The starting design is an antibody Fv set against a DUF1659 domain-containing protein from Clostridium. Its heavy-chain CDR-H1 and CDR-H2 lie along a target helix, CDR-H3 follows the loop that precedes that helix, and the light chain covers the point where loop and helix meet. All structures and changes in binding described here come from computation, not experiment.

Target sequence: MITKTVNEVNLNIIYNKGKDDKGKDIIKSQRFKNVNLNLGDDVLYEMGKSLSDLINYGIISIDKEENSVLSKDSE

Starting design: VH: QVQLVQSGAEVKKPGASVKVSCKASGYTSYIGFSHWVRQAPGQGLEWMGYIVILSGRTSYHQNFKDRVTMTRDTSISTAYMELSRLRSDDTAVYYCARLEIGLSNDNNPYIWGQGTTVTVSS VL: DIVMSQSPSSLSASVGDRVTITCKSSQSLLDSSNGKNALAWYQQKPGKSPKLLIYWASTRASGVPDRFSGSGSGTDFTLTISSLQPEDFATYYCQQGQLRLTFGQGTKLEIK

Numbering runs sequentially along each chain and follows no antibody scheme. The target site combines nonpolar residues, including Leu39, Val43 and Met47, with polar ones such as Asn36, Asn38 and Glu46. Each variant is built on and compared with the template, the best design so far.

Heavy-chain p.Ile101Val shortens a CDR-H3 side chain that rests against target Leu39 and Met47 while its backbone hydrogen-bonds to that of target Asn36. The mutation is predicted to be neutral and is not kept. Valine preserves these contacts and adds target Val35, so the extra methyl group seems dispensable.

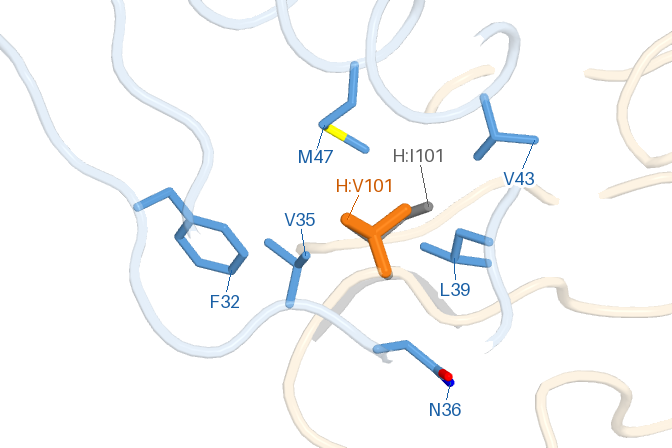
Heavy-chain p.Ile101Val, with the old side chain in gray, the new one in orange and target residues, including Val35, Leu39 and Met47, in blue. The close-ups each come from a single predicted structure, whose polar contacts are dashed; the description keeps to bonds found in a majority of the models.

In CDR-H2, heavy-chain p.Tyr50Thr replaces a tyrosine that lies against target Glu46 and hydrogen-bonds to it. This variant ranks far lower. It cannot be placed reliably on the target, so its contacts are unknown, but a small side chain may fail to fill the space the ring occupied.

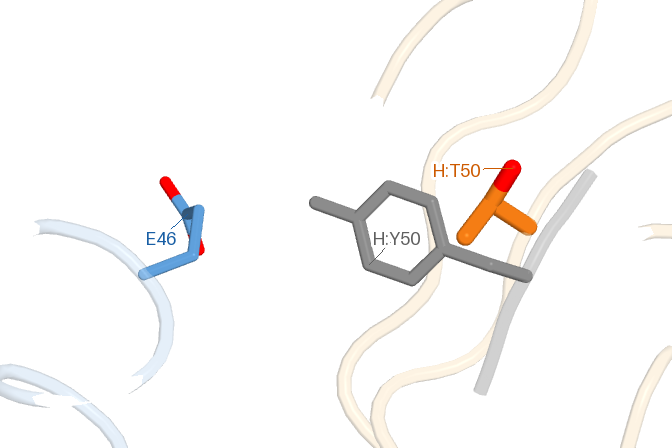
Heavy-chain p.Tyr50Thr beside target Glu46.

Heavy-chain p.Ile101Phe puts an aromatic ring where isoleucine meets target Leu39 and Met47. The ranking hardly moves. Phenylalanine retains those partners and the backbone bond to target Asn36, and also reaches Val35. The position appears to accept nonpolar side chains of quite different sizes.

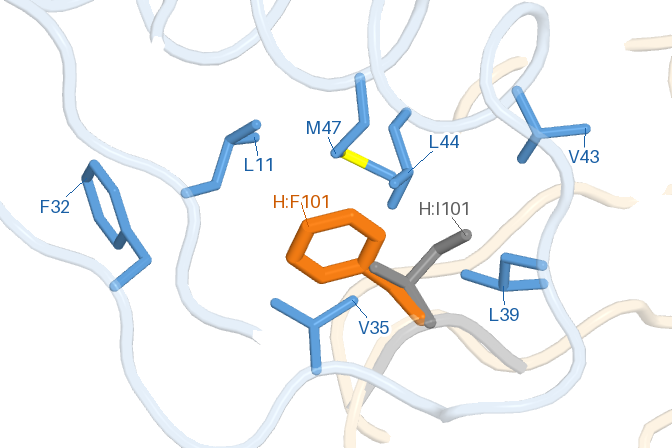
Heavy-chain p.Ile101Phe among target residues including Phe32, Val35, Leu39 and Met47.

Heavy-chain p.Tyr50Asn exchanges the tyrosine bonded to target Glu46 for a short amide. By the model, the variant is much less likely to bind. No dependable complex emerges. Since asparagine and threonine can both form hydrogen bonds, polarity alone seems a poor substitute for the reach and bulk of tyrosine.

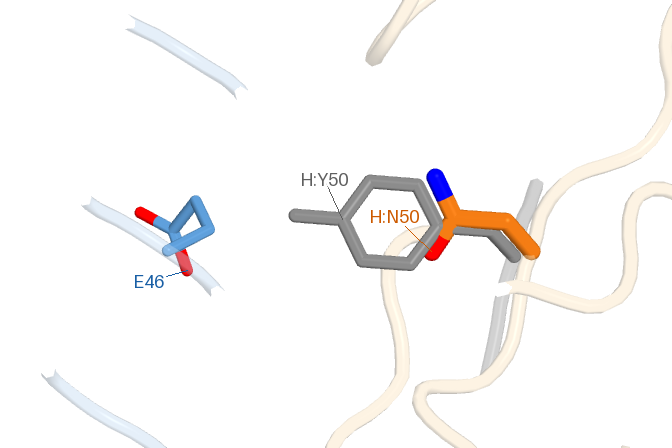
Heavy-chain p.Tyr50Asn with target Glu46.

Light-chain p.Leu99Arg brings a positive charge to CDR-L3, where leucine touches target Asp42, Val43 and Glu46. Predicted binding is essentially unchanged. Arginine forms a salt bridge with Asp42 and stays against Glu46 but leaves Val43, and heavy-chain Asn107 loses its backbone hydrogen bond to target Asn38. The gain and the losses plausibly cancel.

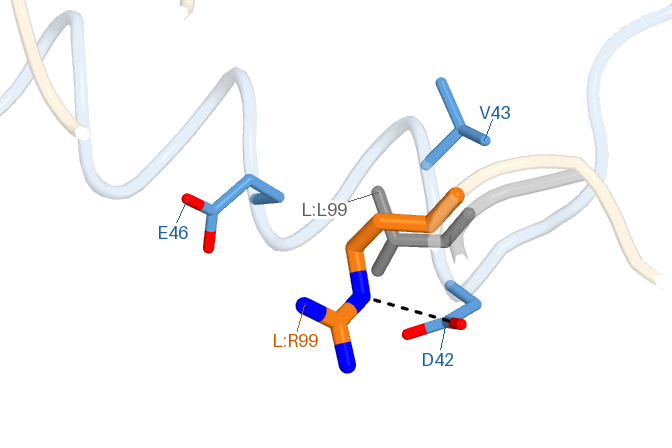
Light-chain p.Leu99Arg with target Asp42, Val43 and Glu46.

Heavy-chain p.Glu100Asp shortens an acidic CDR-H3 residue that only grazes target Asn36 and Leu39. The variant ranks level with the template. Aspartate is just as peripheral, which suggests that little depends on this difference in length.

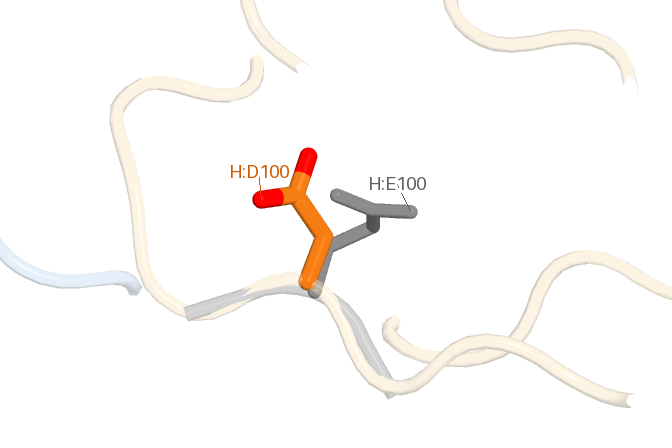
Heavy-chain p.Glu100Asp, with no target residue near enough to be drawn.

Farther along CDR-H3, heavy-chain p.Leu103Tyr replaces a leucine that leans on target Asn34. The predicted effect is neutral, and the starting design remains the template. Packing against Asn34 gives way to a hydrogen bond between the two backbones, and heavy-chain Ile31 picks up target Phe32, apparently an even trade.

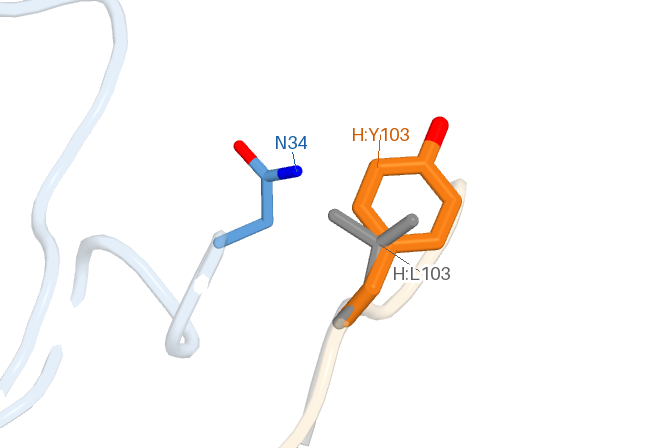
Heavy-chain p.Leu103Tyr next to target Asn34.

Heavy-chain p.Val52Ile adds a methyl group to a CDR-H2 residue in marginal contact with target Glu46, Met47 and Ser50. The mutation is predicted to improve binding, and the variant becomes the template. Isoleucine settles against Glu46 and Ser50, probably closing a small gap beside the helix while keeping the branched shape of valine. Even polar residues offer carbon atoms for such packing.

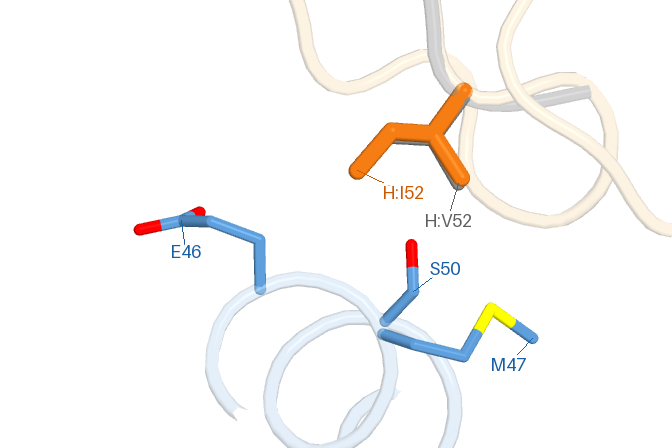
Heavy-chain p.Val52Ile facing target Glu46, Met47 and Ser50.

Heavy-chain p.Leu99Phe enlarges the CDR-H3 residue seated on target Leu39 and Val43. It is predicted to be deleterious. Phenylalanine keeps only Leu39, and although light-chain Lys36 gains target Asn38, light-chain Tyr55 stops packing there. Heavy-chain Ile101 also loses its backbone bond to target Asn36, and heavy-chain Leu54 parts from target Leu51. Such scattered losses suggest that the ring fits poorly and shifts the interface.

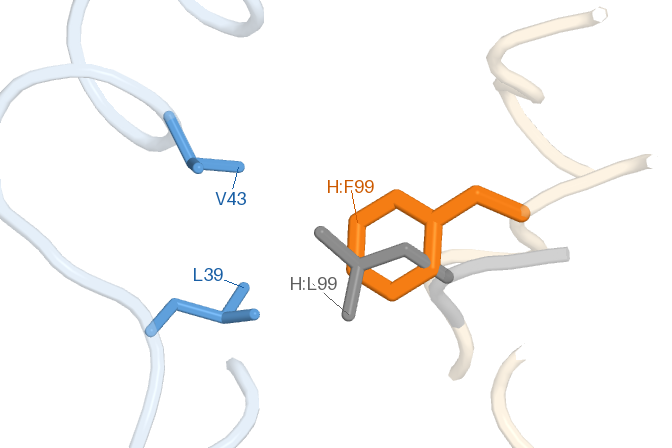
Heavy-chain p.Leu99Phe with target Leu39 and Val43.

Heavy-chain p.Asn107Thr alters a CDR-H3 residue that makes a backbone hydrogen bond to target Asn38. The variant ranks about the same and is set aside. Threonine merely brushes Asn38, so the lost bond probably contributes little.

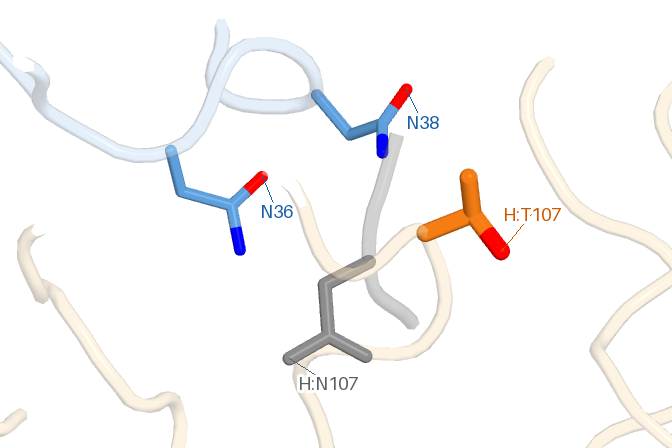
Heavy-chain p.Asn107Thr near target Asn36 and Asn38.

Heavy-chain p.Tyr50Asn is now made in the template carrying heavy-chain Ile52, where the tyrosine has only glancing contact with target Glu46. It is predicted to impair binding severely. Asparagine finds no stable partner on the target, and light-chain Leu99 loses target Val43. Direct contact cannot easily explain so large an effect; the ring more likely supports the shape of the surrounding binding surface.

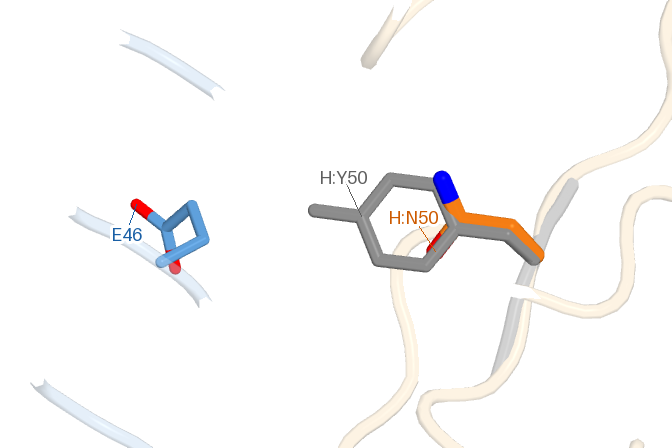
Heavy-chain p.Tyr50Asn shown with target Glu46.

Heavy-chain p.Asn107Phe places a large ring at the position whose backbone bonds to target Asn38. This variant ranks lower. The bond disappears and only faint contact remains, but that was also true of threonine, so the contacts do not explain the difference. The loop may accommodate bulk poorly here.

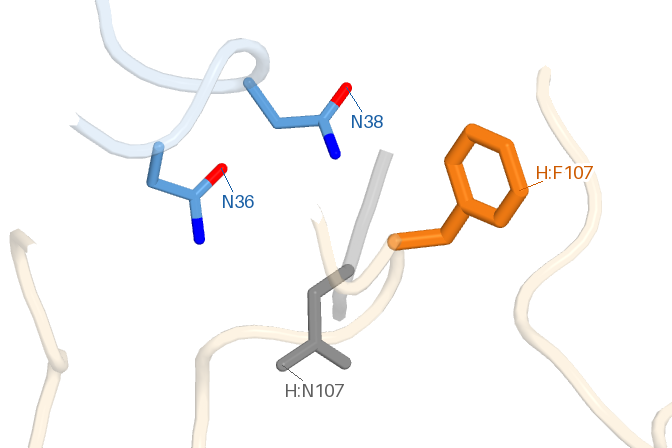
Heavy-chain p.Asn107Phe alongside target Asn36 and Asn38.

Heavy-chain p.Gly102Phe gives a side chain to a CDR-H3 position that scarcely reaches target Asn34 and Val35. The model finds this variant more likely to bind, and it becomes the template. The ring lies on Val35, heavy-chain Leu54 gains target Met47, and heavy-chain Glu100 forms a backbone hydrogen bond to target Asn36. Phenylalanine probably covers nonpolar surface that glycine left open, and it may also steady the loop.

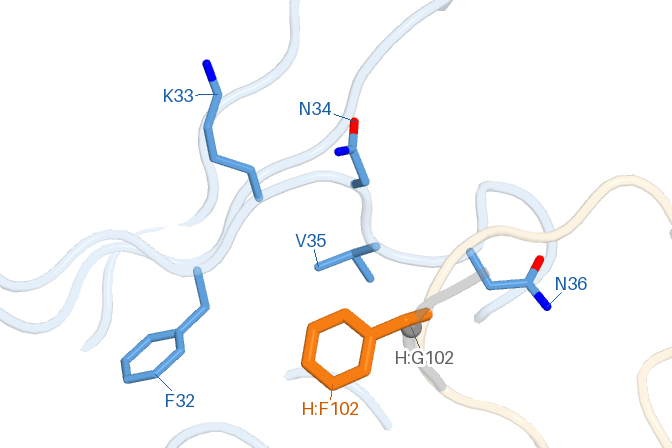
Heavy-chain p.Gly102Phe beside the target stretch from Phe32 to Asn36.

Next to the new phenylalanine, heavy-chain p.Ile101Val trims the isoleucine that touches target Leu39 and Met47 and pairs with the backbone of Asn36. Here the mutation is predicted to be beneficial, and it is carried forward. Valine keeps the same contacts, while heavy-chain Phe102 now extends to target Met47 and Leu51. The smaller residue seems to make room for its neighbor, which would explain why the same mutation was neutral beside glycine.

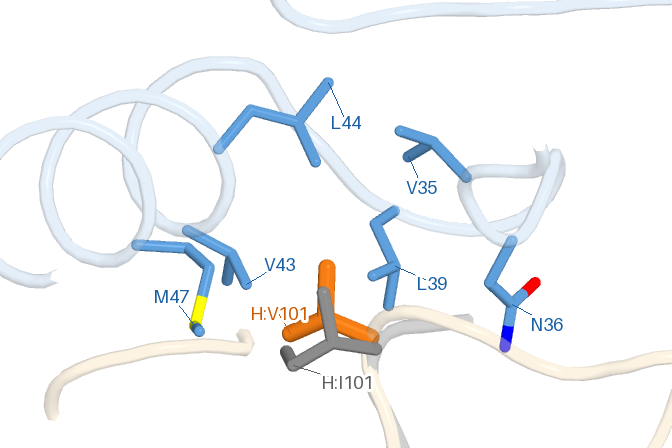
Heavy-chain p.Ile101Val amid target residues including Val35, Asn36, Leu39 and Met47.

Heavy-chain p.Asp106Gly removes a CDR-H3 side chain from a position at the fringe of target Asn36. The mutation is predicted to impair binding. Glycine gains a backbone hydrogen bond to Asn36, but heavy-chain Phe102 loses target Met47, and light-chain Gln98 loses both its bond to the target Asn38 backbone and its contact with Leu39. Greater flexibility may let the loop drift and disturb nearby residues.

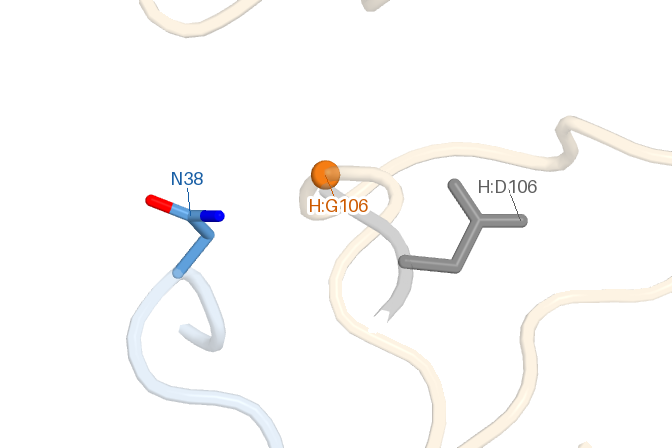
Heavy-chain p.Asp106Gly near target Asn38, with the old binder superimposed on the new pose.

Heavy-chain p.Leu103Gly strips away a leucine that, in this template, only skims target Asn34 and Asn36. The ranking is about the same, and the template is retained. Glycine makes a backbone-to-backbone hydrogen bond with Asn34, as tyrosine did, suggesting that side-chain identity matters little here.

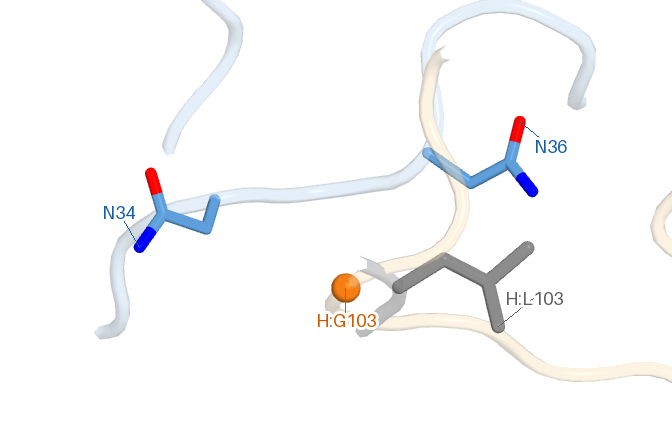
Heavy-chain p.Leu103Gly with target Asn34 and Asn36.

The best design overall carries heavy-chain p.Val52Ile/p.Ile101Val/p.Gly102Phe. It ranks far higher than the starting design, and its interface is predicted with confidence.

Final design: VH: QVQLVQSGAEVKKPGASVKVSCKASGYTSYIGFSHWVRQAPGQGLEWMGYIIILSGRTSYHQNFKDRVTMTRDTSISTAYMELSRLRSDDTAVYYCARLEVFLSNDNNPYIWGQGTTVTVSS VL: DIVMSQSPSSLSASVGDRVTITCKSSQSLLDSSNGKNALAWYQQKPGKSPKLLIYWASTRASGVPDRFSGSGSGTDFTLTISSLQPEDFATYYCQQGQLRLTFGQGTKLEIK

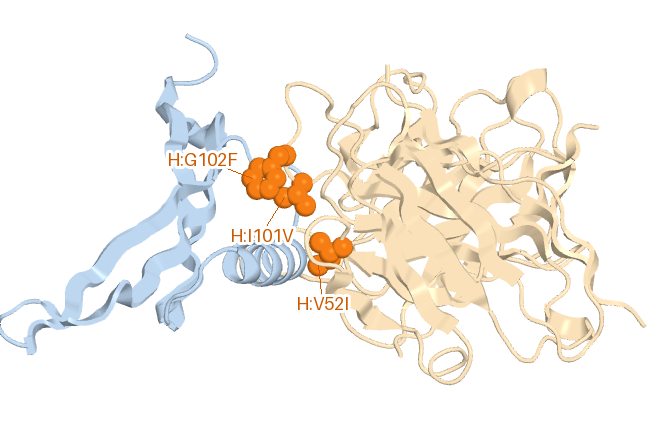
The whole final complex, with the target in pale blue, the binder in pale orange and the side chains that differ from the start as orange spheres.

Against this target, the predictions favor closely fitted nonpolar side chains across the loop and helix. In the heavy chain, Phe102 spans target Phe32, Lys33, Val35, Met47 and Leu51, and does better beside the compact Val101 than beside isoleucine. Heavy-chain Leu99 suits target Leu39 and Val43, and heavy-chain Ile52 fills the space by target Glu46. Heavy-chain Phe33 and Leu54, which were not varied, cover more of the helix.

Polar contacts surround this core in the model. The backbone of heavy-chain residues 100 and 101 bonds to target Asn36, while light-chain Tyr55, Trp56 and Gln98 hold the target segment from Asn38 to Gly40. Light-chain Ser33 bonds to target Asp41, and heavy-chain Ser55 and Arg57 pair with target Ser50 and Asp53, respectively.

The predictions favor keeping tyrosine at heavy-chain position 50, despite its slight contact with the target, and strongly disfavor small polar replacements. They also argue against phenylalanine at heavy-chain positions 99 and 107 and glycine at 106. A new salt bridge or backbone hydrogen bond at the rim brings no predicted gain when other contacts are given up for it; the favored mutations add packing while leaving the surrounding interface largely intact.